# Shaping a minibinder against a UTRA domain-containing protein

The target is a UTRA domain-containing protein from *Streptomyces xanthochromogenes*, possibly a single domain of it. The site centres on an exposed, strongly basic β-strand and its neighbouring loops.

Target sequence: MVRMTKTRARGGLASLLKVPLHSPLSELLCVGYEGDSPHSLIRVSVPRDLAPINLQAEVPCWGSVETALAEVRPALADTQETVAARLPTRSEAATLRISTTLAVLAITRVLTDITVRVAEAAHLDLPGDRANALFTTHRTTPGRPAQR

Starting binder, 67 residues: SNEFTKEEMGWVIEDATSDARIYLKRNGYKSDKPKLKFKPNEDGTLTVFIYSEKGKYLFLEIWKPPQ

This is the structural model for those sequences.
Amino acid sequence: MVRMTKTRARGGLASLLKVPLHSPLSELLCVGYEGDSPHSLIRVSVPRDLAPINLQAEVPCWGSVETALAEVRPALADTQETVAARLPTRSEAATLRISTTLAVLAITRVLTDITVRVAEAAHLDLPGDRANALFTTHRTTPGRPAQR
Amino acid sequence: SNEFTKEEMGWVIEDATSDARIYLKRNGYKSDKPKLKFKPNEDGTLTVFIYSEKGKYLFLEIWKPPQ
């Protein structure tokens, strides 16, 4: 299920998105399922000047919103992810159908476009008993002349 | 109850009115004066119903208080 809301930026979200305090935002709340079991809670925040003006409070899927966004904004260039462990809020625990004592893997994802503007920030909450983060680092051979 | 402060309600009204004016212009309405109705929801969000000046339902928005 995907639900779209409107808000204005405050505190850390304004910092993450590199927008002024109280800047207009759209937020998408998405709950992912594996069978009947909630698997993930995803909140995506988009500056409203980068979002379509489409006004539906509920959308059928993230893909519809992603397609609409891709049509109006510059290409994405970089993704930065911060991974943490924390206890869920009461609301998060209820949505994920987990105990408030079960830690979540909390991922903050910041997407930057080719103009070096932050296009969106996402907060992902994954129940800690069933989620893993895999990091792969590609190494390149030093091939350019070193400055002496 | 409404979880929005007076200042936050001012932002909701300002932004929803702006959205409504864009919609009215794009859809060929002569008036740019929307009518708004508010419904506080149990989860702390606010539903904003948007109507034309003559009372035709246009669309809705759901607002979340800044956190």

All structures and outcomes here are computational predictions of the interface, not measurements.

The binder's third strand and tail pair with the target backbone at K6 and T7. Acidic residues on its first helix reach target K6, R8 and R48, while binder W11 lies against target R8 and H22. Each variant is built on and compared with the parent, the best design so far. Substitutions are always in the binder.

## Variant 1

Y23W/F59Q/I62F: a much worse binder, by prediction. No reliable pose emerges. Of these positions, only I62 held the target steadily, pairing with its K6 backbone and touching T5 and A57. Changing Y23 and F59 could instead disturb the binder's fold, so the cause is unclear.

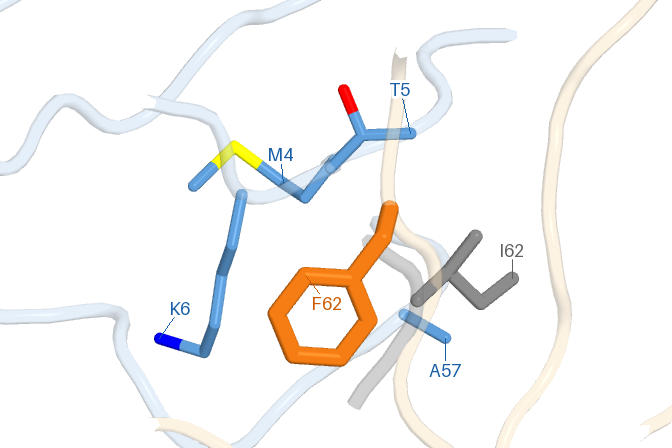
I62F near target M4, T5, K6 and A57, with the old side chain gray, the new one orange and target residues blue. In every panel, a dashed line is a polar contact in that particular model; a bond that most other predictions lack is treated as absent in the text.

## Variant 2

The modelled interaction of D19E/E61R/K64M is far weaker than the parent's. D19 and E61 both formed salt bridges with target K6, and K64 with target E27. The variant has no dependable pose, plausibly in part because R61 brings positive charge toward a lysine.

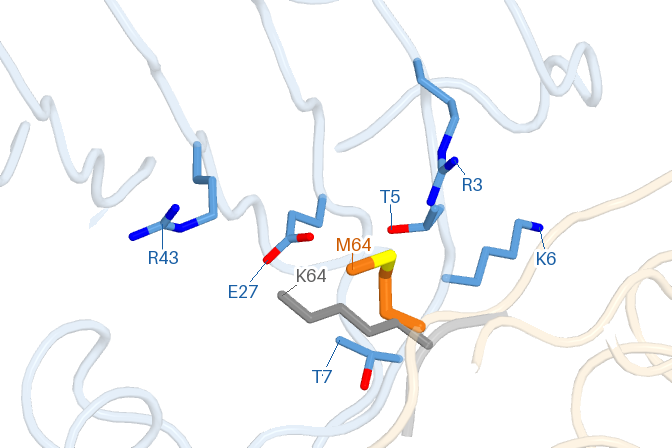
K64M laid onto the parent's pose, near target T5, K6, T7, E27 and R43.

## Variant 3

D43E/K64A brings no real predicted gain or loss, so the parent stays. E43 keeps the loop's salt bridge to target R3. A64 gives up the bridge to target E27 but retains the backbone hydrogen bonds to K6 and T7. Relief from like-charged target R43 may offset that loss.

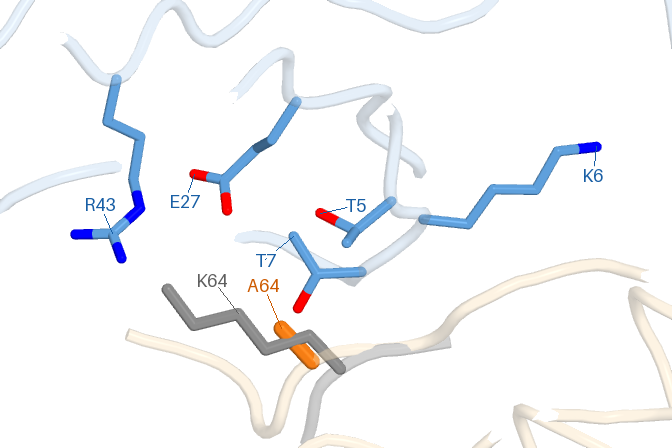
K64A beside target T5, K6, T7, E27 and R43.

## Variant 4

I62W/W63F is predicted to enhance affinity and becomes the parent. W62 preserves the strand pairing and extends its packing from target T5 and A57 to E58. The smaller F63 keeps target K6 but releases T7 and R48, and binder Q67 gains a backbone hydrogen bond with target R8. The indole's broader coverage may help, though neither substitution is tested alone.

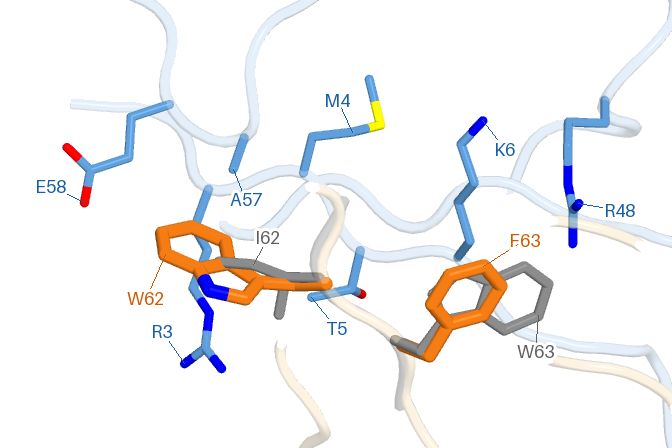
I62W/W63F among target R3, T5, K6, R48, A57 and E58.

## Variant 5

D43P/L60Q: essentially no change in predicted binding, and neither is kept. P43 loses the bridge to target R3, suggesting that this pair is dispensable. Q60, like the leucine, only grazes target A57. Binder K64 shifts its packing from target E27 to T5.

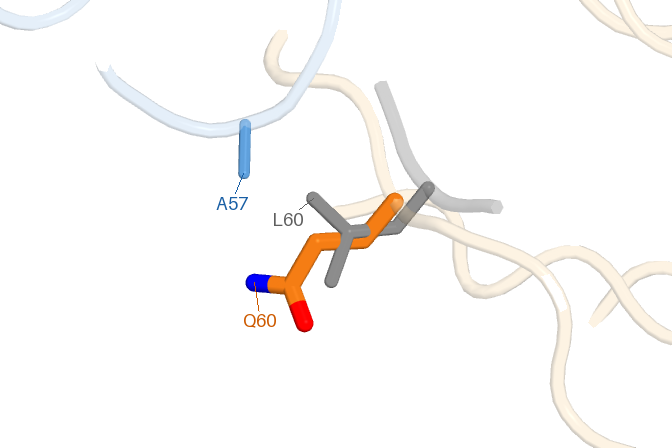
L60Q beside target A57.

## Variant 6

W11I/D19K/P65Y loses a great deal of computed strength against the parent and has no convincing pose. I11 removes the ring that lay on target R8 and H22, K19 reverses the charge facing target K6, and Y65 replaces a proline whose backbone bonded to target T7. Any could be responsible.

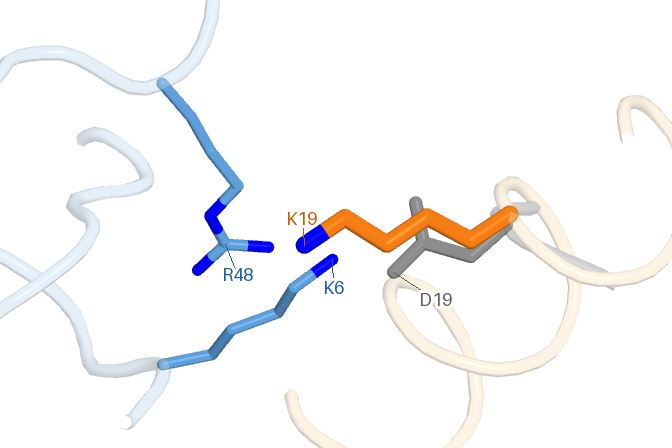
D19K laid onto the parent's pose, near target K6 and R48.

## Variant 7

S18D/F63H is expected to bind better and is carried forward. The contacts do not explain why: position 18, on the helix, makes no steady contact either way, and H63 rests on target K6 as F63 did. Extra negative charge may suit this basic surface at longer range.

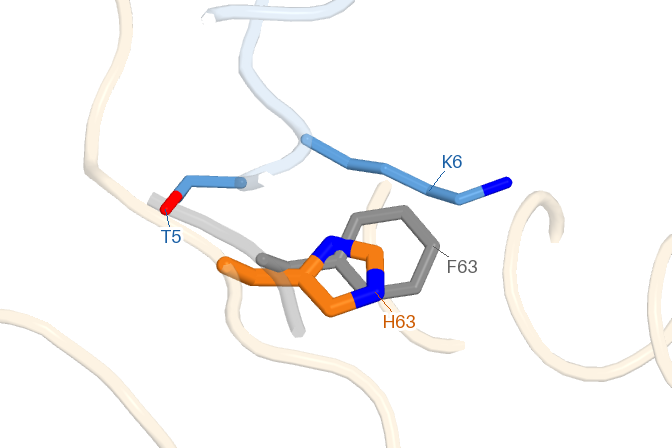
F63H beside target T5 and K6.

## Variant 8

R26M/H63L is predicted to reduce affinity sharply. Methionine cannot replace the hydrogen bond from helix residue R26 to target N54, and L63 only brushes target K6. Tryptophan, phenylalanine and histidine all packed on that lysine, so a flat ring may fit best, although the two losses cannot be separated.

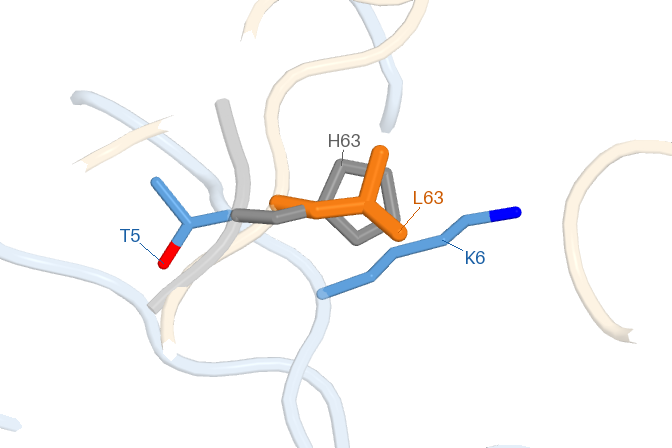
H63L beside target T5 and K6.

## Variant 9

D19E/P66A: a far poorer binder in the model. E19 still bridges to target K6, but A66 has only glancing contacts where proline packed on target R8 and R10. The pose shifts, with binder E61 switching its salt bridge from target K6 to R3 and W62 leaving target T5. The proline may help hold the tail in place.

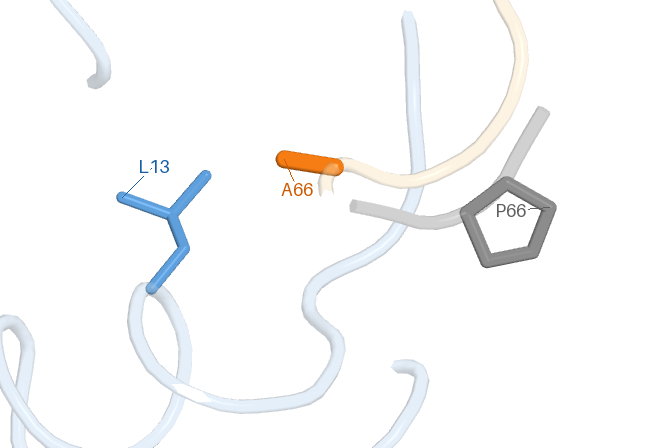
P66A near target L13, with the old binder laid onto the new pose.

## Variant 10

The predicted interaction of K56E/W62I loses strength against the parent. Binder position 56, in a loop, has no steady contact before or after. I62 keeps the backbone pairing and target R3 and T5 but falls short of E58, and binder E61 loses its bridge to target K6. This fits a preference for bulk at 62.

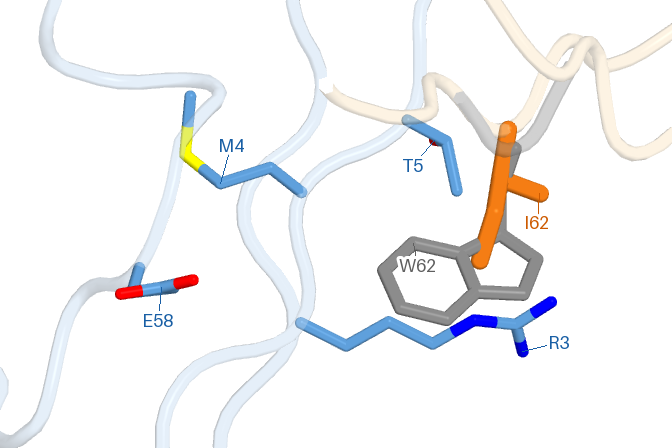
W62I near target R3, M4, T5 and E58.

## Variant 11

W11K/E61Q is expected to bind far worse and is dropped. No trustworthy pose is found. K11 puts positive charge where tryptophan covered target R8 and H22, an unpromising match, while Q61 removes a charged partner of target K6.

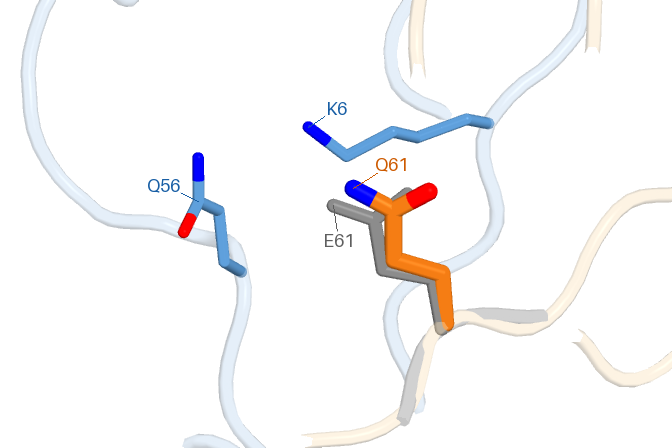
E61Q laid onto the parent's pose, near target K6 and Q56.

## Variant 12

D43E/Q67E is predicted to cut affinity steeply, leaving the pose uncertain. E43, at the position facing target R3, was tolerated in variant 3, so suspicion falls on the terminal glutamine, which packed on target T7 and paired with R8's backbone. An acid might seem suited to nearby arginines, and the contacts leave this result unexplained.

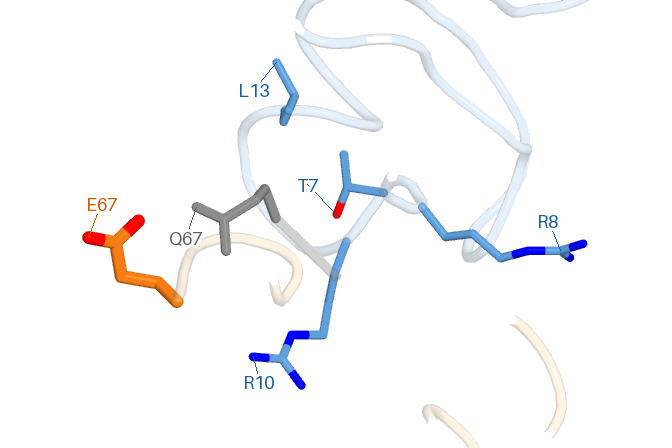
Q67E laid onto the parent's pose, near target T7, R8, R10 and L13.

## Variant 13

P65M/P66A/Q67R: a much weaker predicted binder, without a reliable pose. The parent's tail runs along target T7, R8 and R10. Removing both prolines probably loosens it, and R67 adds positive charge beside the target's arginines.

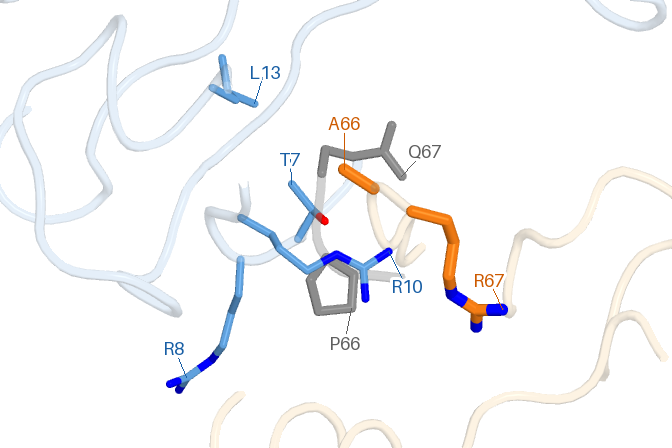
P66A/Q67R laid onto the parent's pose, near target T7, R8, R10 and L13.

## Variant 14

The computed interaction of D15E/D43V falls far below the parent's, and no pose is convincing. D15 bridged target R8 and R48, and D43 bridged R3. Since variant 5 tolerated losing the latter bridge, D15E is the likelier cause: the extra methylene may misplace its carboxylate.

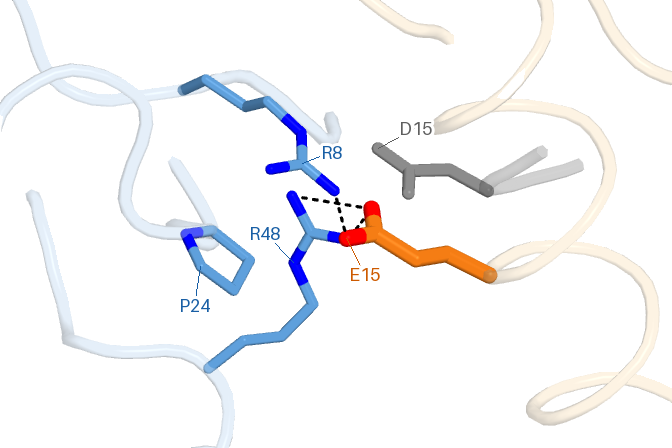
D15E near target R8, P24 and R48.

## Variant 15

I50A/L60Y/E61L is expected to bind better and becomes the parent. L61 gives up the salt bridge to target K6 but still packs on it and reaches L55, Q56 and A57. Y60 now sits against target A57, while position 50, in the second strand, remains out of contact.

Target R48 changes partner from binder D15 to D19, binder K64 packs on target T5, and the D43 bridge to target R3 disappears. Nonpolar packing on the target's loop plausibly outweighs the lost charge pairs.

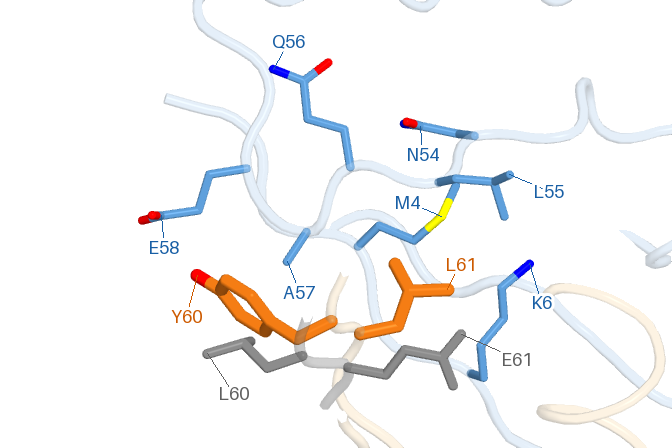
L60Y/E61L against target K6, L55, Q56 and A57.

## Variant 16

L61E/W62I is predicted to reduce affinity greatly. E61 regains its bridge to target K6 but loses L55, Q56 and A57, and I62 loses target R3 and E58. Binder Y23 also leaves target L55. The earlier bridges from binder D15 and D43 return as D19 releases target R48, but they apparently cannot replace the packing.

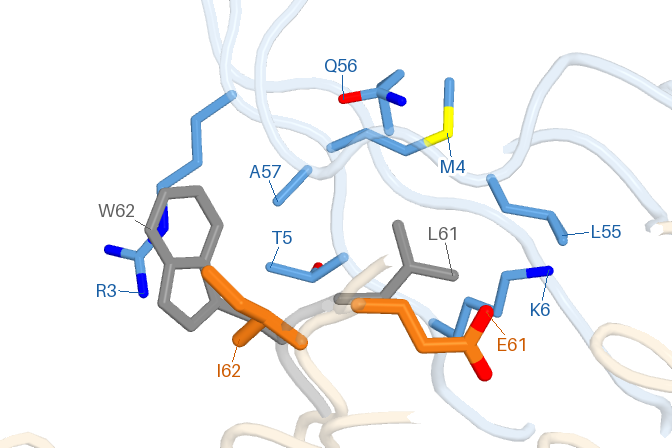
L61E/W62I among target R3, T5, K6, L55, Q56 and A57.

## Variant 17

W11Y/Y60L: a much worse binder, as modelled. Y11 still lies on target R8 and H22, though with a smaller ring, and L60 scarcely reaches target A57. Reduced aromatic surface at either position could matter, but these modest contact changes do not fully explain so large a drop.

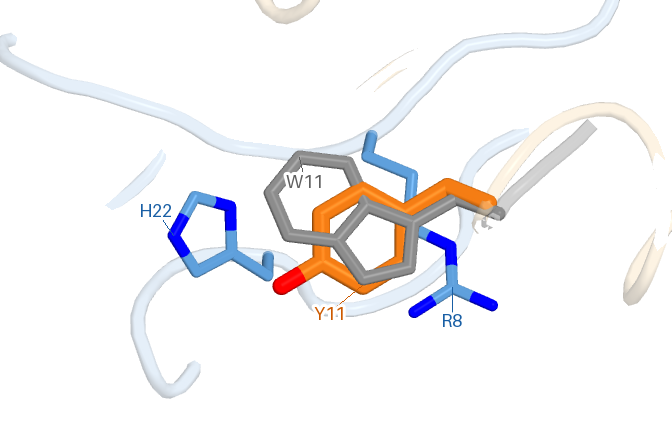
W11Y against target R8 and H22.

## The resulting design

The best design is variant 15, which carries S18D/I50A/L60Y/E61L/I62W/W63H relative to the start. It is predicted to bind far better than the starting design, with a confidently modelled interface.

Final sequence: SNEFTKEEMGWVIEDATDDARIYLKRNGYKSDKPKLKFKPNEDGTLTVFAYSEKGKYLFYLWHKPPQ

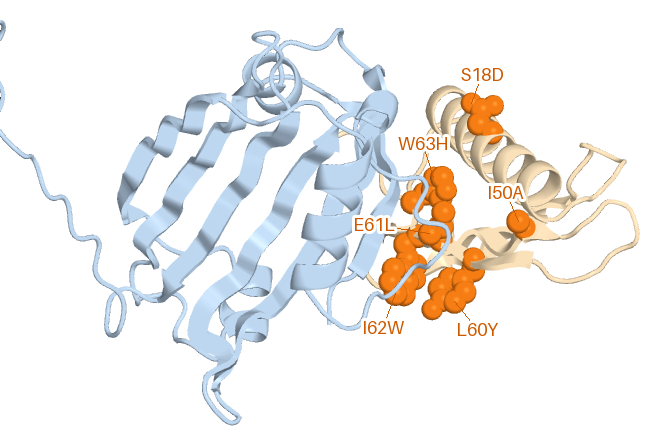
The final complex, with the target pale blue, the binder pale orange and side chains that differ from the start as orange spheres.

## What this target wants

The predictions favor backbone pairing from binder positions 62 to 67 along target K6, T7 and R8, supported by broad packing. That means tyrosine at 60 and leucine at 61 against the target's L55–A57 loop, tryptophan at 62 across target R3, T5, A57 and E58, and a ring such as histidine at 63 on target K6. Binder I22, Y23 and R26 extend the interface to target I53 and L55.

On the helix, they favor W11 over target R8 and H22, with E14, D15 and D19 meeting target K6, R8 and R48. The salt bridges from binder D43 and K64 appear expendable.

They argue against adding positive charge opposite the basic strand, lengthening the aspartates at 15 and 19, shrinking the tryptophans at 11 and 62, or altering the P65–P66–Q67 tail. Every variant combines substitutions, so these preferences for individual positions remain inferences.